A tyrosine on a helix, with a tryptophan on a nearby strand, marks the binding site on this target, a plasmid stabilization protein from an unclassified Algoriphagus. The structures here are modeled, so read every effect on binding as a prediction, not a measurement.

The target: MKVIWSKKAISDYHSIIDYLIMNWSESSAEKFIDQVLVKIHLIKTHPEAFEKTNFKKVSKMVITKQITLFFRVSKSRVYLFRFWNNYQNPEKLSL

The starting minibinder: DDDDDFDDDFDSDSQEDRYNMIKEYFTRIVREYLQRRGGDKGRVRRILKIQMRAVSVVPESMSPEMKRALREFADELLEEVDRN

Predicted complex (target, then binder):
């Protein structure tokens, strides 16, 4: 199963890593990277096990307490839409 | 149906576009840290290493060739840091 990243997801991912390094620690950033890898593996192996959202065919998975991944599984592919900071205004979320 | 626009955003954007986005992001990381009072070259190296690991360990984010090119670009940024 192939994993495809949107431009927004790539930007989110690297911005979150920078945020963690700047405001928490380098170790926190490395743990986030590891969690993303683990969680993507879980999606690939259990694609239907995750909470659906109000957005059409979009699922979500918590990566950390602060960060949620929005994704969709279609045609044997995993499409990553956004890594979202849970403390942001949810009305700003665009998928 | 909705997948056409979705697939275009994901599939029609070349590996080159993803590569350029990340290059620009790495450039901003270096400039931001160097512009901060008391910038730390060692810290910038560690941050770039962490960000390169972030690219390397997540499969399918870009081709191995482009990952190598990003590493070379990061090395060039660090040489610029060393000169300043």
């Amino acid at each position: 199963m192939k994993v495809i990243w949107s431009k927004k997801a790539i930007s989110d991912y690297h911005s979150i890593i920078d945020y963690l390094i700047m405001n928490w620690s380098e170790s926190s950033a490395e743990k986030f990277i590891d969690q993303v890898l683990v969680k993507i593996h879980l999606i690939k192996t259990h694609p239907e096990a995750f909470e659906k959202t109000n957005f059409k065919k979009v699922s979500k998975m918590v990566i950390t307490k602060q960060i949620t991944l929005f994704f969709r599984v279609s045609k044997s592919r995993v499409y990553l839409f956004r890594f979202w900071n849970n403390y942001q205004n949810p009305e700003k979320l665009s998928l | 149906d909705d997948d056409d626009d979705f697939d275009d955003d994901f599939d029609s954007d070349s590996q080159e576009d993803r590569y350029n986005m990340i290059k620009e992001y790495f450039t901003r990381i270096v400039r931001e840290y160097l512009q901060r009072r008391g910038g730390d070259k060692g810290r910038v190296r560690r941050i770039l290493k962490i960000q390169m690991r972030a690219v390397s360990v997540v499969p399918e984010s870009m081709s191995p060739e482009m990952k190598r090119a990003l590493r070379e670009f990061a090395d060039e940024l660090l040489e610029e840091v060393d000169r300043n």

Binder Phe6 and Phe10 lie against the target's strands. The binder's second helix runs past target Ile10 and His14, and its third crosses target Ile21, Glu26 and Tyr13. Each mutant is compared with the parent sequence, the best design so far, and all replacements are in the binder.

Can you tell me if R43K+P59A compromises predicted binding? No, it stays intact. Binder Arg43 hydrogen-bonds to the backbone of target Ile21, and binder Pro59 rests on target Leu37. Neither new residue keeps a steady contact, but binder Val57 picks up Leu37, which may help compensate. The parent sequence stays.

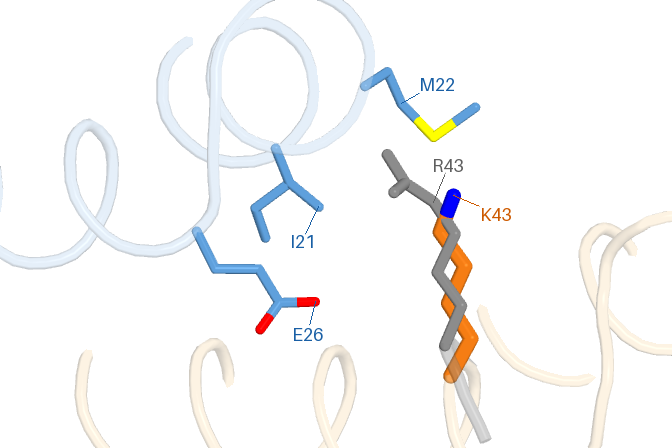
R43K near target Ile21, Met22 and Glu26, with the old side chain gray, the new one orange and target residues blue. Throughout, dashed lines are the polar contacts of just the one model drawn; the text counts only contacts that most of the models share.

True or false: with D17A+I22N, the binder is expected to bind less well? False; it should bind about as well. Binder position 17 gives up a glancing touch on target Lys7, and polar Asn22 loses isoleucine's packing against target Ile10 and His14. The binder shifts, and new contacts, including a salt bridge from its Arg43 to target Glu26, may offset the losses. Neither replacement is kept.

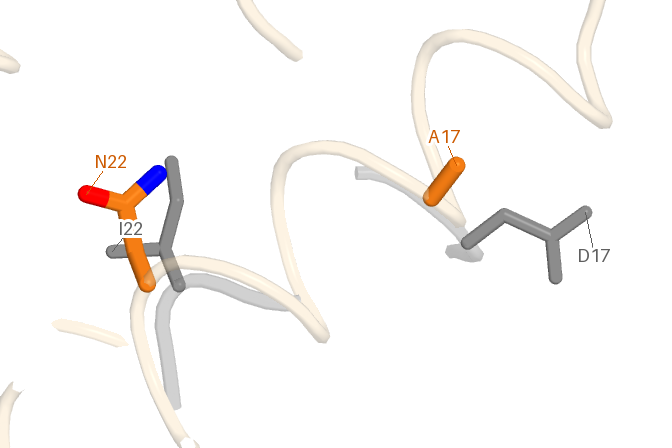
I22N and D17A, with the old binder laid onto the new pose and no target residue close enough to draw.

Can I order F10W+Q51I+R53K without worrying about losing binding? Yes, predicted binding holds steady. Binder Trp10 covers most of phenylalanine's patch on the target's strands. Binder Ile51 trades hydrogen bonds with target His14 for packing on Ile21, while binder Lys53 keeps the salt bridge to target Asp34 and adds Glu30. The pose moves, and the parent sequence is retained.

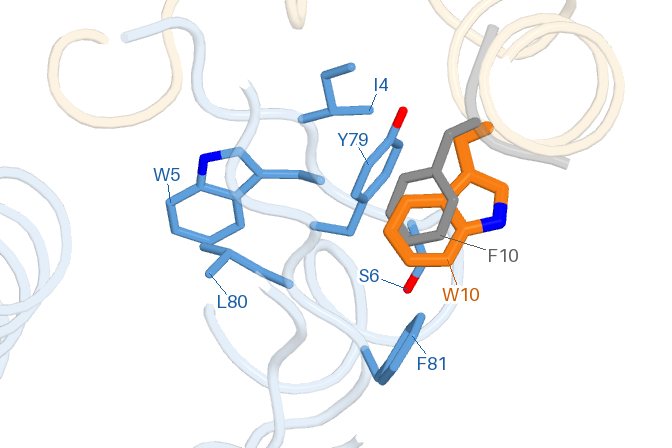
F10W beside target Ile4, Trp5, Ser6, Tyr79 and Phe81.

Plainly, does D8G+I22L+Y25H+I47L help or harm binding? It helps, in the model. Binder His25 still lies against target His14, but hydrogen-bonds to target Asp18 instead of the His14 backbone. Binder Gln51 also reaches Asp18, so better pairing of that acid may contribute. The leucines preserve the isoleucines' contacts, and position 8 stays off the target. No single replacement can claim the gain, and all are carried forward.

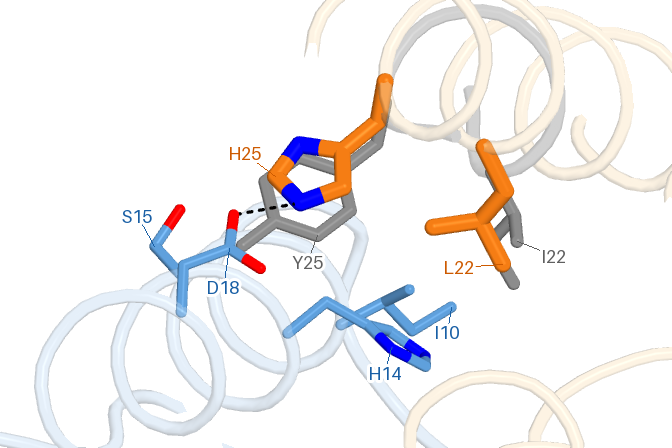
Y25H and I22L with target Ile10, His14, Ser15 and Asp18.

Does F6M+R46A compromise binding? No, it is predicted to remain intact. Flexible Met6 of the binder keeps phenylalanine's contact with target Phe81 and also meets Arg72. Binder Ala46 still touches target Glu26 without arginine's salt bridge, suggesting that this charge pair is dispensable here. The parent sequence is unchanged.

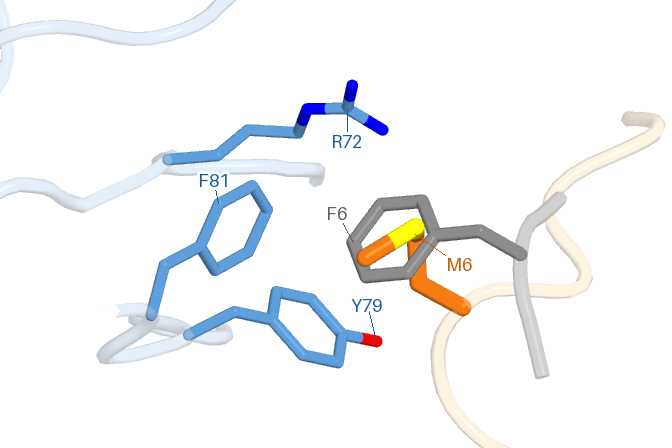
F6M next to target Arg72, Tyr79 and Phe81.

True or false: F6T+F10L lowers predicted binding? True, it binds less well in the model. Binder Thr6 loses target Phe81, and Leu10 only grazes target Ile4, where phenylalanine spreads across Ile4, Trp5, Ser6, Tyr79, Leu80 and Phe81. The smaller side chains probably leave this largely hydrophobic surface uncovered. The mutant is dropped.

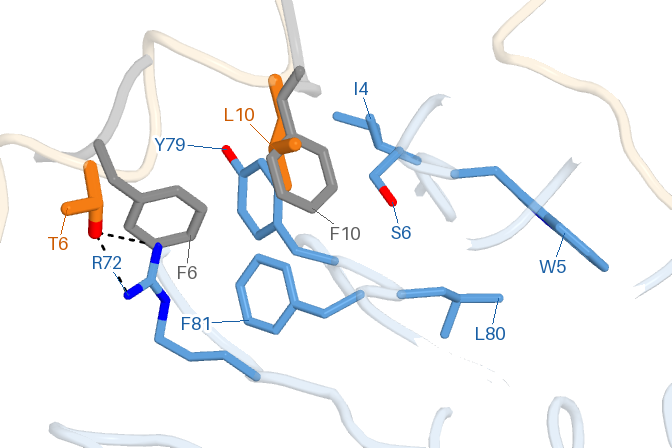
F10L and F6T facing target Ile4, Trp5, Tyr79 and Phe81.

Can I order R18L+A54F without risking binding? No, predicted binding falls sharply. Binder Leu18 keeps target Ile10 but cannot make arginine's hydrogen bond to the backbone of target Trp5. Binder Ala54 fits against target Tyr13 and Ile33, with its backbone hydrogen-bonded to Tyr13. Phenylalanine reaches target Trp5 but loses Ile33 and that bond, perhaps by holding the helix away. Both replacements are discarded.

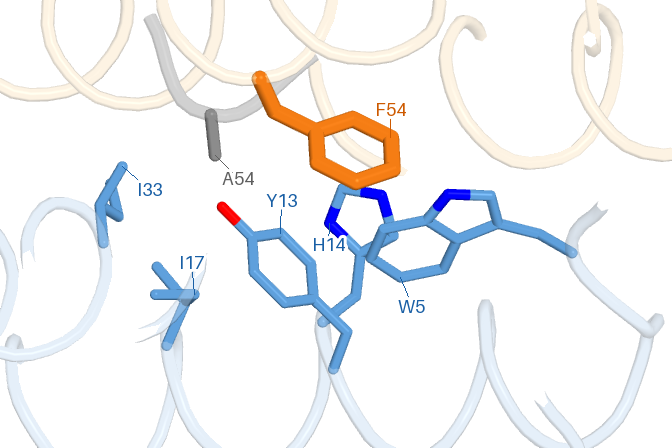
A54F among target Trp5, Tyr13, His14, Ile17 and Ile33.

Put plainly, does M21S+R53F help or harm? It harms predicted binding. Binder Ser21 no longer reaches target Ile10 as methionine does. Binder Phe53 packs against target Ile33 but forfeits arginine's salt bridges to Glu30 and Asp34, and a neutral ring seems a poor partner for those acids. Either loss could matter, and the parent sequence stands.

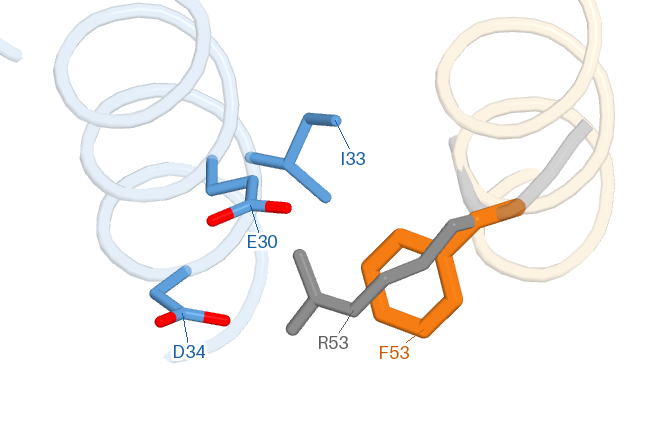
R53F beside target Glu30, Ile33 and Asp34.

Can you tell me if I29V+R43K compromises binding? It doesn't; it strengthens it in the prediction. Binder Val29 touches target Asp18 just as isoleucine does. Binder Lys43 only brushes target Ile21 and Glu26, giving up arginine's backbone hydrogen bond to Ile21. These contacts do not explain the gain, but both replacements enter the parent sequence.

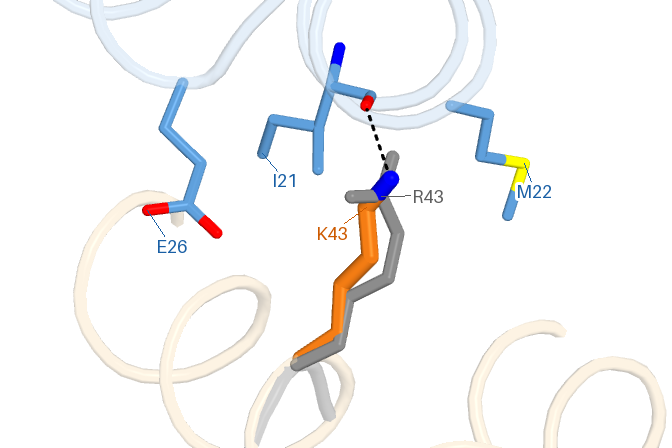
R43K alongside target Ile21, Met22 and Glu26.

True or false: with K43R+A54Y, the binder is predicted to bind less well? True, and by a wide margin. Binder position 43 makes only fleeting contact with either residue. Binder Tyr54 loses alanine's backbone hydrogen bond and Ile33 contact, and hardly touches target Tyr13. Since earlier parent sequences carry Arg43, the bulky ring is the likelier cause. The mutant is set aside.

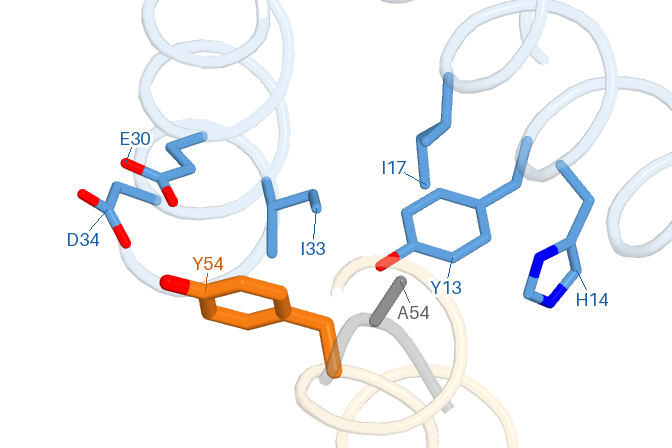
A54Y with target Tyr13, His14, Ile17 and Ile33.

Can I order F10Y+R18I+K43Y+S61E without worrying about binding? No, it is expected to drop. Binder Tyr10 hydrogen-bonds to target Ser6 and keeps Phe81, but leaves Ile4, Trp5, Tyr79 and Leu80, perhaps because its hydroxyl needs a polar partner. Binder Ile18 loses the hydrogen bond to the target's Trp5 backbone. New bonds from binder Glu61 to that backbone and from Tyr43 to the backbone of target Ile21 apparently fail to compensate. None is kept.

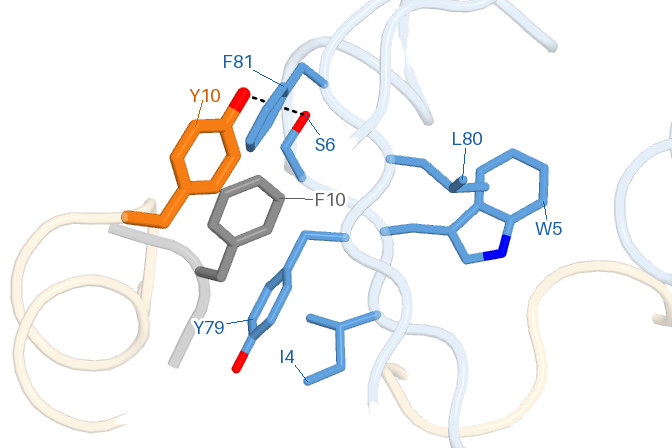
F10Y against target Ile4, Trp5, Ser6, Tyr79 and Phe81.

In plain terms, does R53K+E60A help or harm? It harms, by prediction. Binder Lys53 scarcely reaches target Glu30, and arginine's salt bridges to Glu30 and Asp34 disappear. Binder Ala60 loses glutamate's contact with target Lys2. Lysine does form those bridges in the earlier mutant, so its success at 53 seems to depend on context. The parent sequence remains.

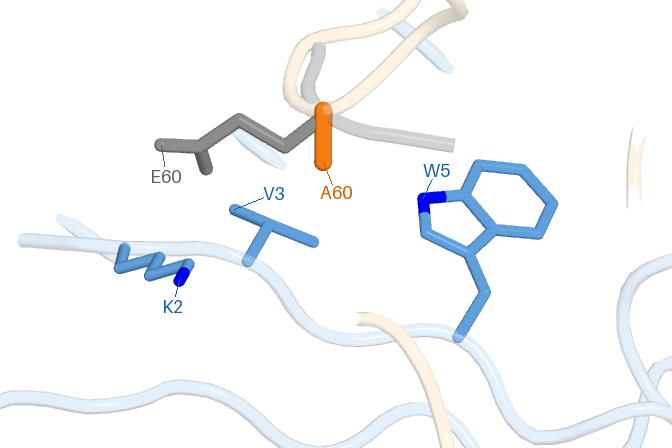
E60A near target Lys2, Val3 and Trp5.

Does H25R+V29Y compromise binding? Yes, modeled binding is weaker. Binder Arg25 hydrogen-bonds to target Ser11 and Ser15 and lies on His14, but abandons histidine's bond to Asp18. Binder Tyr29 touches target Asp18 as valine does. The added hydrogen bonds bring no net benefit, and the contacts offer no clear reason. The mutant goes no further.

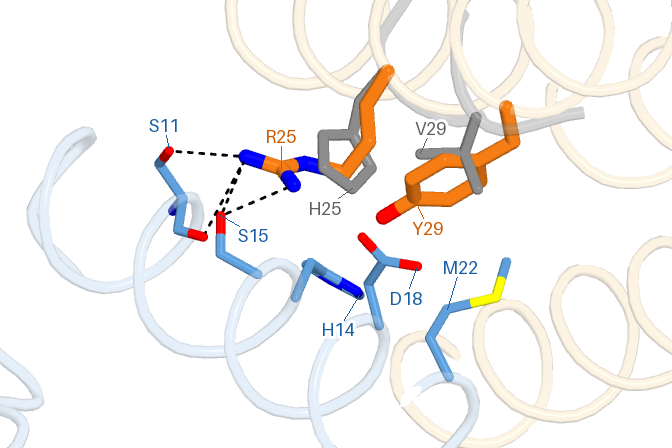
H25R and V29Y with target Ser11, His14, Ser15 and Asp18.

True or false: F6I+G8E+I50Y+A54W weakens predicted binding? True, and greatly. Binder Ile6 keeps target Phe81, Glu8 stays clear of the target, and Tyr50 adds target Ile33 to isoleucine's contacts. Binder Trp54 spreads over target Trp5, Ile10, Tyr13 and His14, yet loses Ile33 and the backbone hydrogen bond to Tyr13. Crowding at 54 is again a plausible cause, and nothing carries forward.

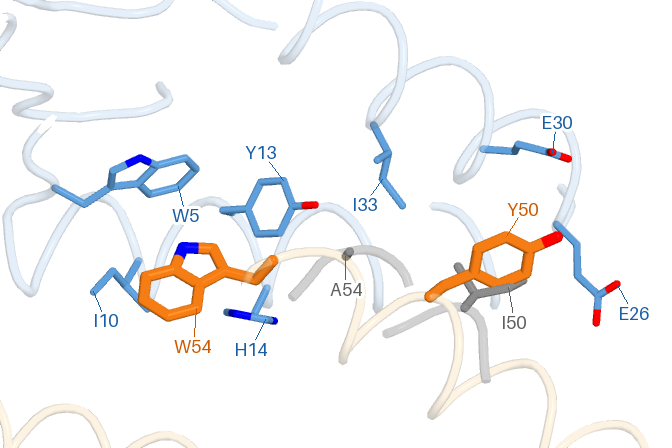
I50Y and A54W among target Trp5, Tyr13, His14, Glu30 and Ile33.

Can I order R37Y+P59A+K67R without fear of losing binding? Yes, predicted binding improves. None of the old residues holds a steady target contact, and of the new ones only Tyr37 grazes the target, at Met22. Elsewhere, binder Asp4 and Arg28 gain salt bridges to target Lys75 and Asp18, respectively, while binder Leu22 and His25 lose contacts. The benefit may be indirect, perhaps partly because alanine suits a helix better than proline. This mutant becomes the parent sequence.

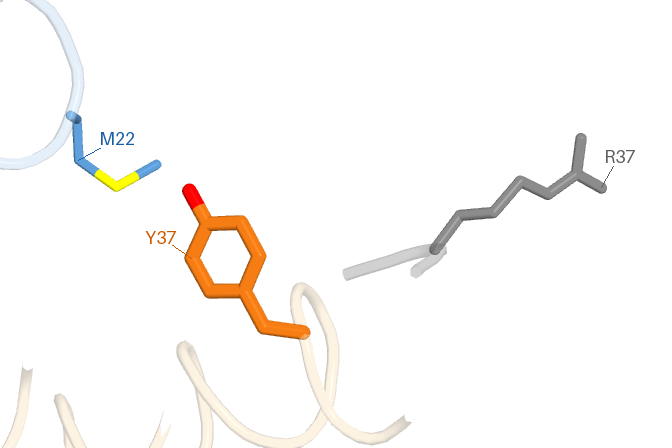
R37Y near target Met22, with the old binder laid onto the new pose.

Plainly, does D3E+D17E help or harm? Neither, really, in the model. Binder Glu17 keeps aspartate's packing and salt bridge with target Lys7, and position 3 remains without a steady partner. Binder Asp2 and Asp4 lose their bridges to target Lys57 and Lys75 at no evident cost. The parent sequence stays.

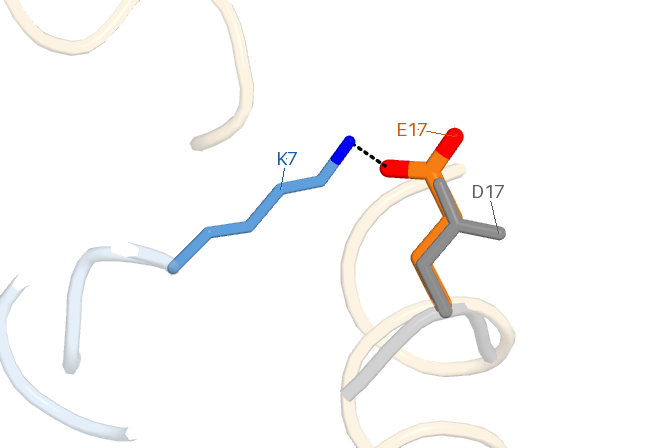
D17E beside target Lys7.

Can you tell me if F6L+A54E compromises binding? Yes, the prediction is weaker binding. Binder Leu6 keeps target Tyr79 and Phe81 but loses Arg72. Binder Glu54 retains the backbone hydrogen bond to target Tyr13 and adds a bond to His14, but leaves Ile33, and binder Asp17 loses target Lys7. A larger, charged residue may sit poorly in this partly hydrophobic spot. Neither replacement is adopted.

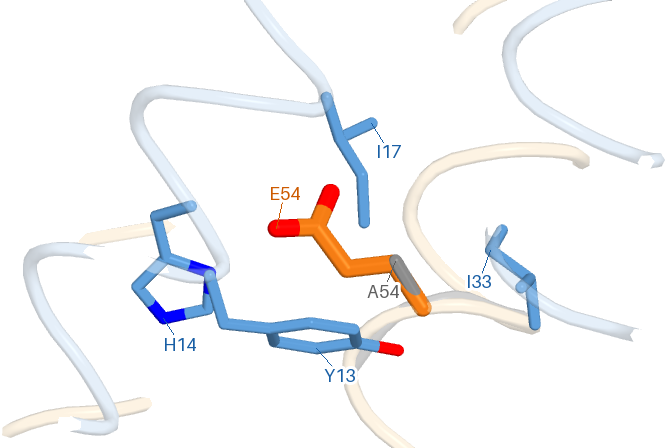
A54E with target Tyr13, His14, Ile17 and Ile33.

True or false: with M21E+L47Y+A54L, the binder is expected to bind less well? True, far less well. Binder Glu21 forms a salt bridge with target Lys7 but leaves Ile10, while binder Asp17 loses its own bridge to Lys7. Binder Tyr47 keeps leucine's contacts with target Ile21 and Glu26. Binder Leu54, like the aromatic residues, loses target Ile33 and the hydrogen bond to Tyr13, suggesting that even leucine is too large. The mutant is rejected.

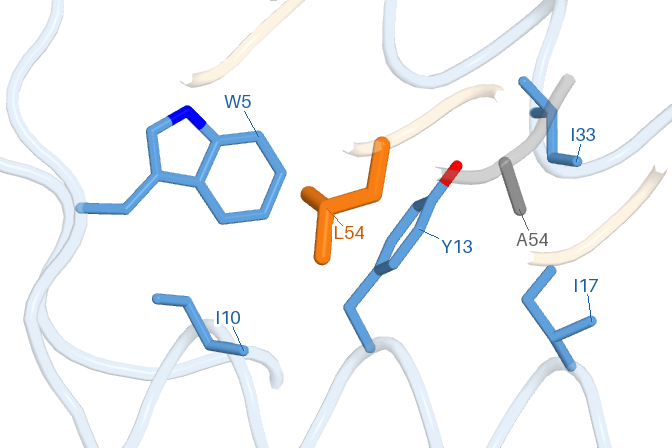
A54L among target Trp5, Ile10, Tyr13, Ile17 and Ile33.

Can I order D17E+S61G without worrying about binding? Yes, it is predicted to hold steady. Binder Glu17 preserves the salt bridge to target Lys7, so either acid seems to serve. Serine and glycine at binder position 61 both only skim the target near Val3. The parent sequence is kept.

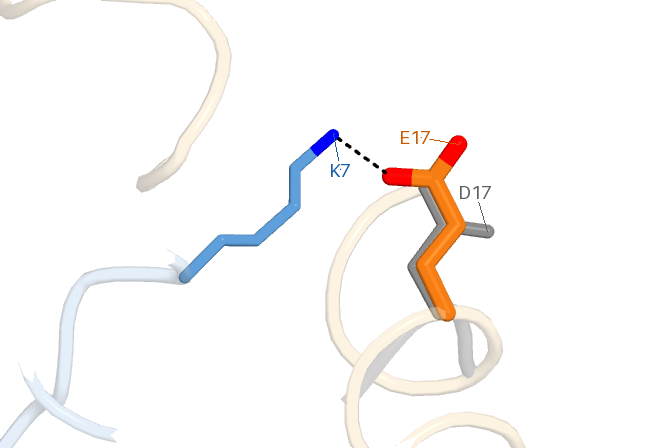
D17E next to target Lys7.

The best design overall carries D8G+I22L+Y25H+I29V+R37Y+R43K+I47L+P59A+K67R. It is predicted to bind far better than the start, with a confidently modeled interface.

Its sequence: DDDDDFDGDFDSDSQEDRYNMLKEHFTRVVREYLQRYGGDKGKVRRLLKIQMRAVSVVAESMSPEMRRALREFADELLEEVDRN

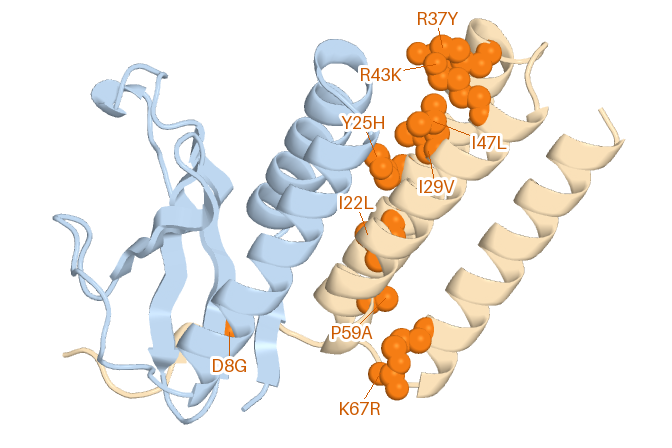
The whole final complex, with the target pale blue, the binder pale orange and side chains that differ from the start as orange spheres.

For this target, the predictions favor alanine at binder position 54, close against target Tyr13 and Ile33. Every mutant with a larger residue there fares worse, though each also carries other replacements. They favor phenylalanine or tryptophan at binder position 10 and phenylalanine or methionine at 6 to cover the target's strands, with hydrophobic residues at binder positions 21 and 47 against target Ile10 and Ile21, respectively.

Around that core, the predictions favor binder Arg18 for the target's Trp5 backbone, a positive residue at 53 that reaches target Asp34, and polar partners for target Asp18, such as binder Gln51 and Arg28. Either acid suits binder position 17, opposite target Lys7. They argue against adding bulk at 54, shrinking both phenylalanines together, or giving up established packing for extra polar contacts.